Single edits to a minibinder against Flammeovirgaceae arsenate reductase

The target is arsenate reductase from Flammeovirgaceae.

Target sequence: MKPNQFIYNGKKLLDKKLLGYAKAVNMDFSEKDIAKNNITPSQLFELSDKLDKKLIDMIYINIPEMDLIDVSQSYSDYDIATLVVNNPNILRTPIVYLEDEPFIADDIMDINKIGELAQ

Starting binder: DIELTPDIRRRLFPILDRLARGEIPAPGAPNDARFAELVRGFAEILARNPEASYNEIMRRAHTELAEDDEAADYLTALTQAVGREVRRILAE

Structure prediction before any mutation:
Amino acid sequence: MKPNQFIYNGKKLLDKKLLGYAKAVNMDFSEKDIAKNNITPSQLFELSDKLDKKLIDMIYINIPEMDLIDVSQSYSDYDIATLVVNNPNILRTPIVYLEDEPFIADDIMDINKIGELAQ
Amino acid sequence: DIELTPDIRRRLFPILDRLARGEIPAPGAPNDARFAELVRGFAEILARNPEASYNEIMRRAHTELAEDDEAADYLTALTQAVGREVRRILAE
Repeated sequence: MKPNQFIYNGKKLLDKKLLGYAKAVNMDFSEKDIAKNNITPSQLFELSDKLDKKLIDMIYINIPEMDLIDVSQSYSDYDIATLVVNNPNILRTPIVYLEDEPFIADDIMDINKIGELAQ
Repeated sequence: DIELTPDIRRRLFPILDRLARGEIPAPGAPNDARFAELVRGFAEILARNPEASYNEIMRRAHTELAEDDEAADYLTALTQAVGREVRRILAE
């Protein structure tokens, strides 16, 4: 996937707040709304590598979409990728996918980090 | 980041009033009472923070005014319109 993307879930209020700010401060990025065009397994593995994070650390485990999943079990990366493809809401978003400093911005205080990048 | 000089601020308040009345387009937002209320909220943030930069005003707006899904959409339309007007003023 191409770098310099703001990967977000258009159904999440946090993501819409942070996207609106990023646009308002003219941050140079393309938008990817996973609620409309979900992430693929290959894209998810690429993000995991670039973020240097395990896939399990890139998802929410205490949300309604995970109610039927036994989180006490050990899951392969393939299992987690399948869950995300089938349930985009479990992916931690937004993800600011930059060539050299990608990060997950899933807290409102991360708005400050977005502002620093907009210089 | 952009310094919001007293001159820019003085020029923005009439622009915000026109946006609230539907006299300037904000693509993606309706001309209704809800949008007008958000515009007034933005004007209040601008007035309360006379030394804040452009980025700081936008940060406060998107943190404080986007209280639900509809407000977030309308606010994005508003701040895009404001940004357009600020850039127009700076290009003069």

Every structure and every change in binding here is computed, not measured.

Should the binder edit N55E be made, predicted recognition of the target will deteriorate sharply. N55, on the binder's third helix, rests against the target's V25, whereas glutamate only grazes V25 and Y21. The binder's D69 also loses its contact and salt bridge with the target's K16. A charge is probably a poor match for these largely nonpolar neighbors, and the starting design remains the baseline.

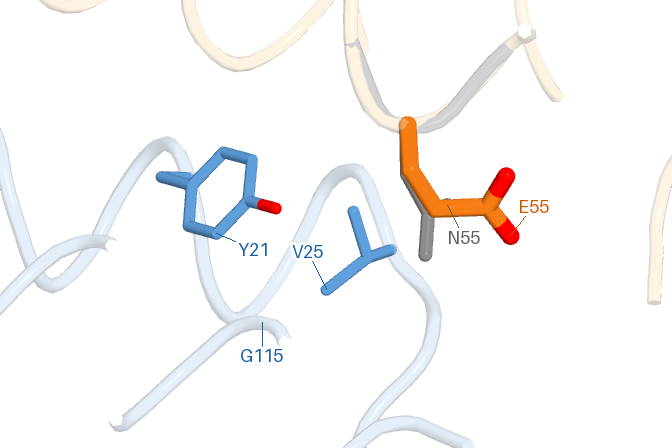
N55E beside the target's Y21, V25 and G115, with the old side chain in gray, the new one in orange and target residues in blue. Here and below, any dashes link polar atoms that lie close in one sampled model; a bond that most other predictions lack is treated as absent in the text.

Per the model, M58P probably impairs recognition severely. M58, also on helix 3, lies against the target's Y21 and A24, and the proline mutant cannot be placed reliably on the target. Proline lacks methionine's reach and has no backbone NH to donate, so it may well distort the helix too.

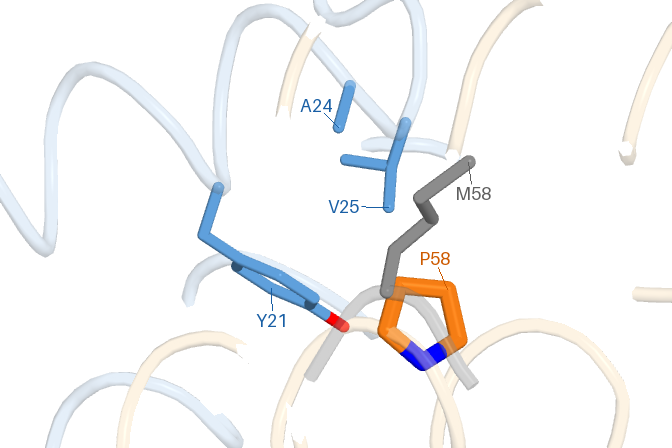
M58P with the target's Y21, A24 and V25.

R59A vs. the baseline: stronger predicted binding. Alanine keeps both of arginine's contacts, with the target's Y21 and I111, and the binder's Q80 gains a hydrogen bond to the backbone of target A24. Presumably a small, helix-friendly side chain suits this hydrophobic patch better than a long, charged one. This mutant becomes the baseline.

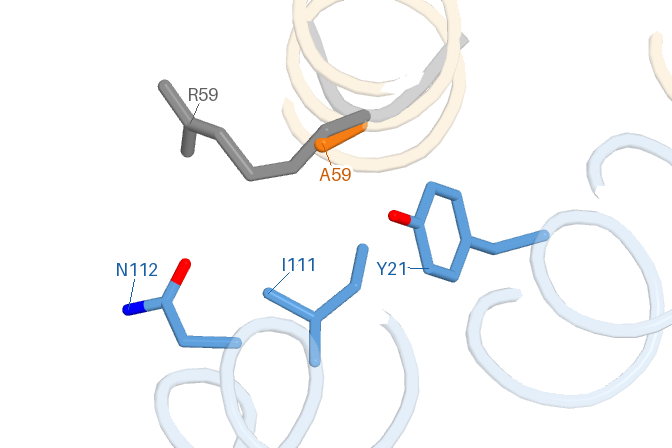
R59A with the target's Y21, I111 and N112.

Under M58I, computed affinity goes down steeply. Isoleucine still meets the target's Y21 but no longer A24, and the binder's H62 and Q80 lose their hydrogen bonds to the backbone of target G20 and A24, respectively. Being hydrophobic is apparently not enough here: a shorter side chain that branches near the backbone may not fill the space as methionine does.

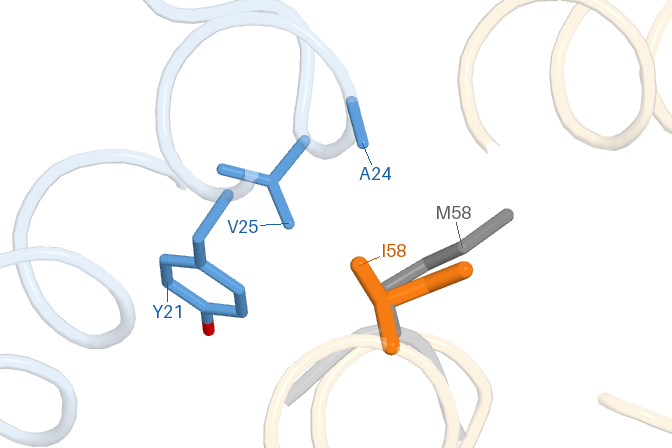
M58I with the target's Y21, A24 and V25.

Should A72L be made, recognition is expected to improve. On helix 4, alanine touches only the target's K16, while leucine reaches both K16 and K17. Lysine has a long hydrocarbon stem beneath its charge, which likely gives leucine a good surface to lie on.

The rest of the interface shifts as well. The backbone of binder N55 now hydrogen-bonds to target Y21, H62 bonds to the backbone of Y21, and M58 reaches V25. In exchange, the binder's T63 and D69 give up their backbone hydrogen bonds to K17 and K16, and D69 no longer nestles against K16, though their salt bridge survives. The baseline now carries R59A and A72L.

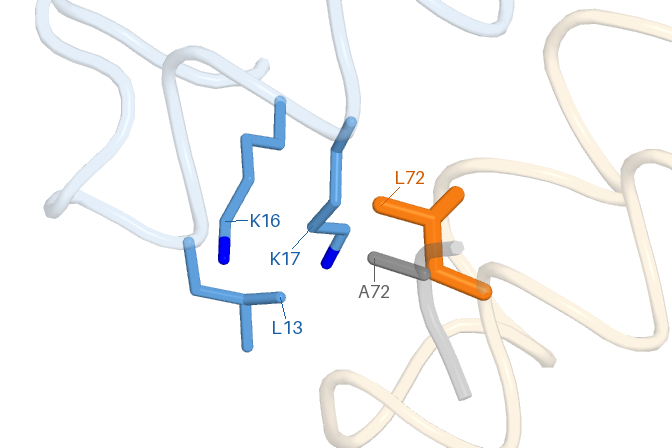
A72L with the target's L13, K16 and K17.

Per the model, H62F probably leaves recognition about where it is. H62, on helix 3, covers the target's G20 and Y21 and hydrogen-bonds to the Y21 backbone. Phenylalanine gives up that bond but covers the same pair plus A24. Glycine has no side chain, so a flat ring can lie close to the target helix there, and the extra contact may offset the lost bond. The baseline keeps histidine.

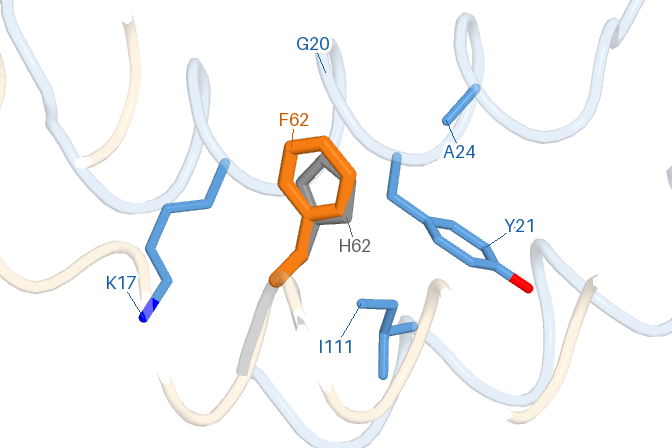
H62F with the target's K17, G20, Y21, A24 and I111.

T63I vs. the baseline: predicted to bind more strongly. Threonine, on helix 3, makes only glancing contact with the target's K17, I108 and I111, while isoleucine settles against both I108 and I111. Swapping a hydroxyl for a larger hydrocarbon group plausibly completes a small hydrophobic cluster. T63I joins R59A and A72L in the baseline.

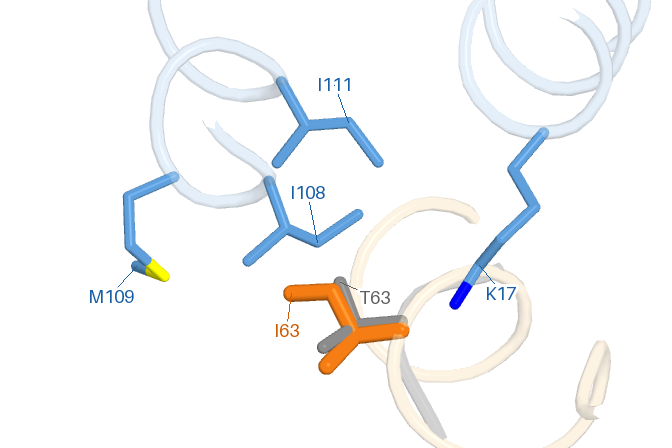
T63I with the target's K17, I108, M109 and I111.

Under M58E, modelled affinity falls a long way. In this baseline methionine spans the target's Y21, A24 and V25, and glutamate keeps only the first two. It also brings a carboxylate to a mostly nonpolar surface, where shedding its water is probably costly.

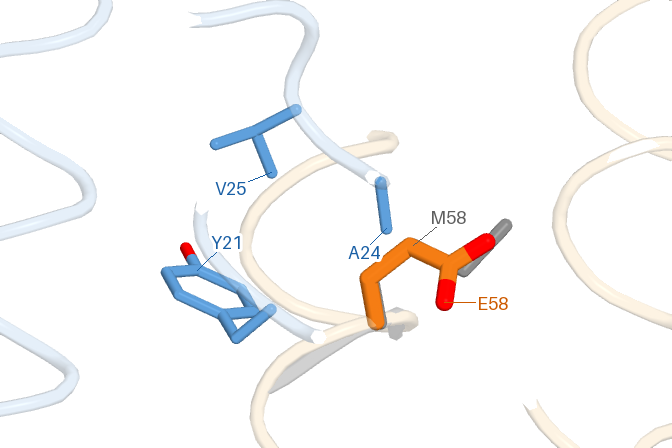
M58E with the target's Y21, A24 and V25.

Should M58Y be made, predicted recognition will deteriorate. Tyrosine touches the same three target residues as methionine, Y21, A24 and V25, so the contacts alone don't explain the loss. A rigid ring may simply fit less snugly than a flexible chain, although covering all three could be why it suffers less than the other replacements.

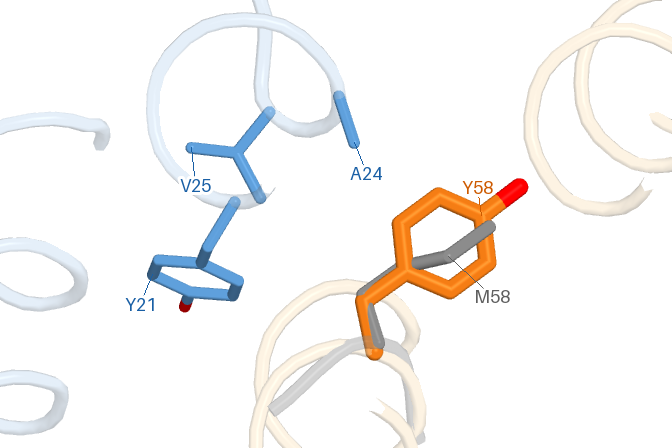
M58Y with the target's Y21, A24 and V25.

Per the model, A66V probably leaves recognition intact. A66 sits in the loop between helices 3 and 4, against the target's K17. Valine keeps that contact and adds a hydrogen bond to K17 through its own backbone, while the binder's M58 slips off target A24. The gain and loss may roughly cancel, and alanine stays in the baseline.

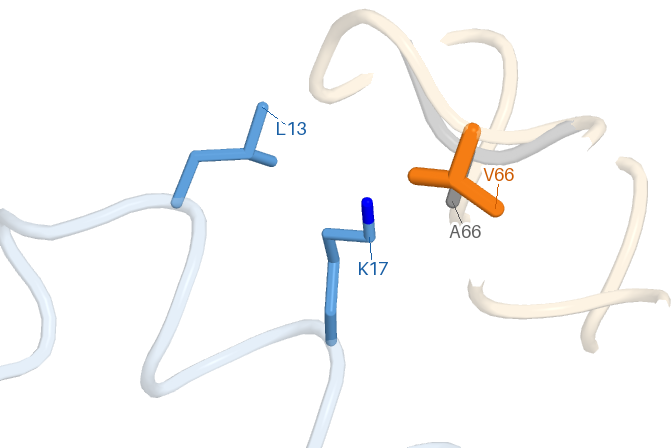
A66V with the target's L13 and K17.

H62M vs. the baseline: much weaker in the prediction. Methionine still touches the target's G20 and Y21 but lacks histidine's hydrogen bond to the Y21 backbone. The binder's N55 loses its own bond to Y21 and M58 loses V25, which a new bond from binder Y54 to the backbone of target A24 does not make up for. Since phenylalanine does without histidine's bond at no apparent cost, the missing ring is the likelier problem.

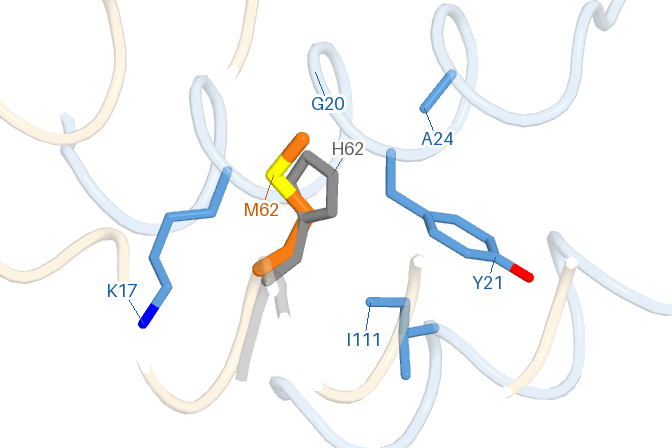
H62M with the target's K17, G20, Y21, A24 and I111.

Under H62Q, expected affinity drops sharply. Glutamine can often mimic histidine's hydrogen bonding, yet this mutant has no dependable binding position, so there are no new contacts to compare. That again suggests the surface at target G20 and Y21 needs a ring more than a polar group.

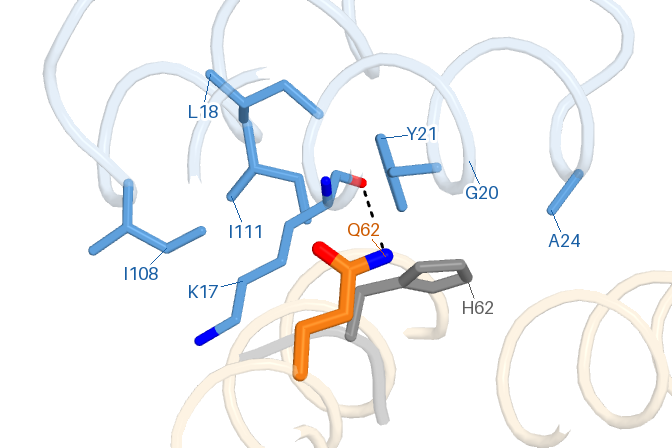
H62Q with the target's K17, G20, Y21, A24 and nearby residues.

Should N55R be made, recognition is predicted to worsen. Arginine keeps the contact with the target's V25 and reaches out to hydrogen-bond with the backbone of G115 and A118, but the bond from the binder's backbone to Y21 disappears. Bonds made by a long, flexible side chain may be worth less than the one they replace. With either charge faring worse, compact, neutral asparagine looks the better fit.

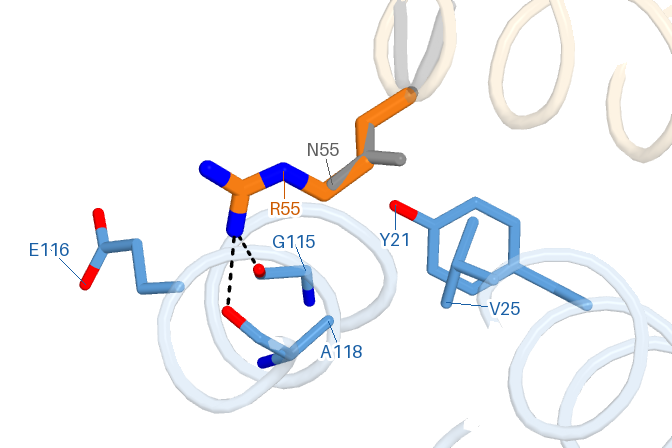
N55R with the target's Y21, V25, G115, E116 and A118.

Per the model, A66L probably does heavy damage to recognition. Where alanine sits against the target's K17, leucine leaves the binder without a well-defined placement. As valine is tolerated, my guess is that this loop position has room only for a short side chain.

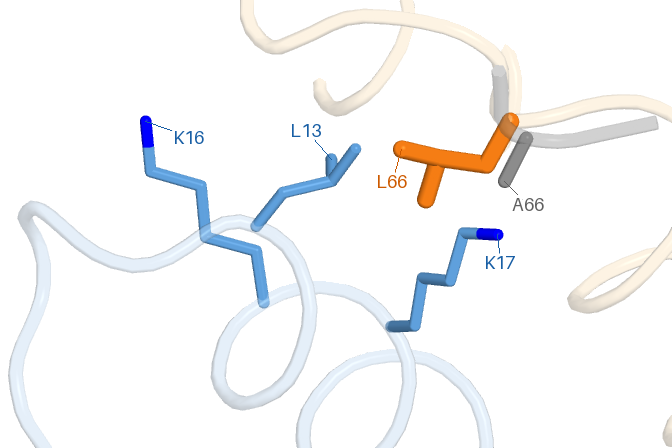
A66L with the target's L13, K16 and K17.

H62W vs. the baseline: weaker computed binding. Tryptophan loses the hydrogen bond to the target's Y21 backbone but spreads over K17, G20, Y21 and A24. Elsewhere, binder N55 bonds to the backbone of target G115, the backbone of binder I63 bonds to K17, and L72 reaches target L13, while M58 loses A24. A broader footprint is no guarantee of a better fit. The double ring may be oversized and nudge its neighbors, though it does better than the side chains with no ring.

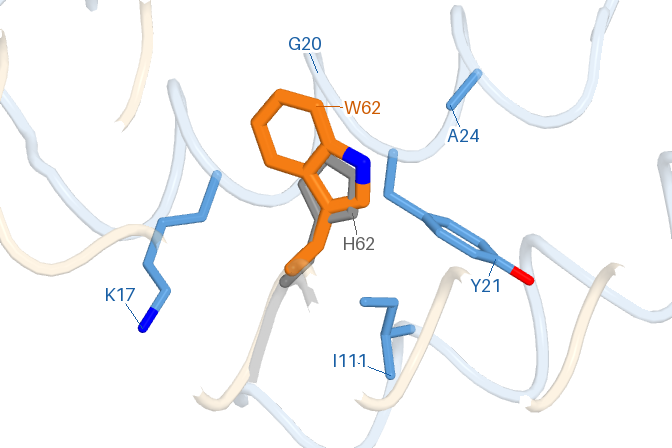
H62W with the target's K17, G20, Y21, A24 and I111.

Under A66R, predicted affinity goes down heavily. Arginine loses alanine's contact with the target's K17 and finds no lasting partner. The binder's M58 and I63 also come away from V25 and I108, respectively, although Y54 gains a bond to the backbone of target A24 and L72 picks up L13. Length is the likely trouble, as with leucine, and a positive charge beside a lysine may add to it.

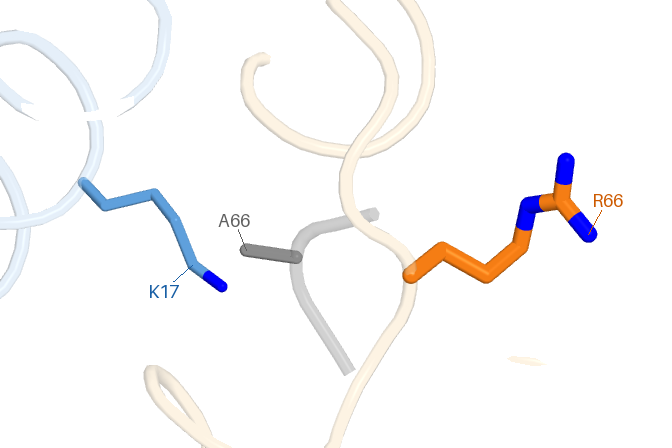
A66R with the target's K17.

Should L72R be made, modelled recognition will deteriorate badly. Leucine lies along the target's K16 and K17, but with arginine the prediction settles on no trustworthy arrangement. The edit trades a hydrophobic side chain for a positive one beside two lysines, so repulsion is a reasonable suspect. The baseline keeps leucine.

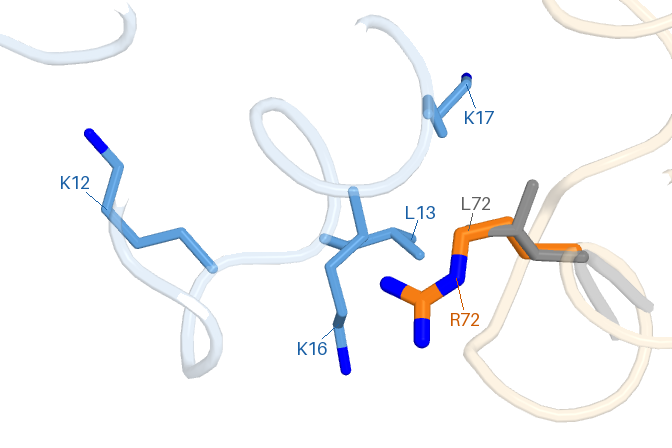
L72R laid onto the earlier design's pose, with the target's K12, L13, K16 and K17.

The best design overall carries R59A, T63I and A72L. It is predicted to bind far better than the starting binder, with a confidently modelled interface.

Final binder: DIELTPDIRRRLFPILDRLARGEIPAPGAPNDARFAELVRGFAEILARNPEASYNEIMARAHIELAEDDEALDYLTALTQAVGREVRRILAE

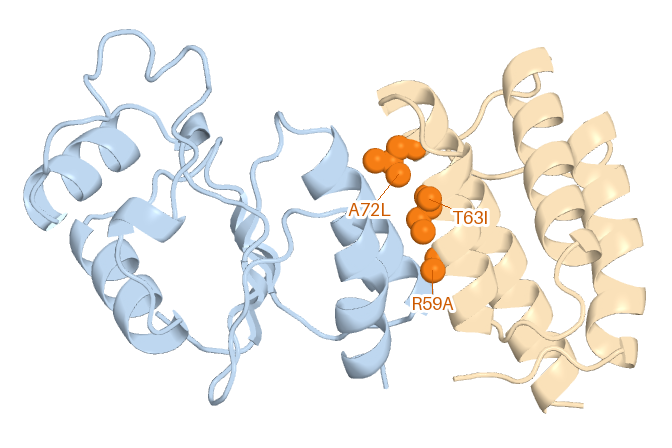
The whole final complex, with the target in pale blue, the binder in pale orange and the edited side chains A59, I63 and L72 as orange spheres.

For this target, the predictions favor a closely fitted, largely nonpolar face on the binder's helix 3. That means methionine at 58 across the target's Y21, A24 and V25, alanine at 59 against Y21 and I111, and isoleucine at 63 against I108 and I111. Position 62 does best with a single ring, histidine or phenylalanine, over target G20 and Y21, and position 55 with asparagine beside V25. Around the target's K16 and K17, the preference is for alanine or valine at binder position 66 and leucine at 72, with D69 supplying a salt bridge to K16.

The predictions argue against charged side chains at binder positions 55 and 58, against arginine at 59, 66 or 72, and against anything long at 66. They also disfavor proline, isoleucine or tyrosine at 58, and a ringless or oversized side chain at 62. Added bulk appears to pay where it meets uncovered hydrocarbon, as at 63 and 72, while extra contacts or hydrogen bonds alone do not ensure stronger predicted binding.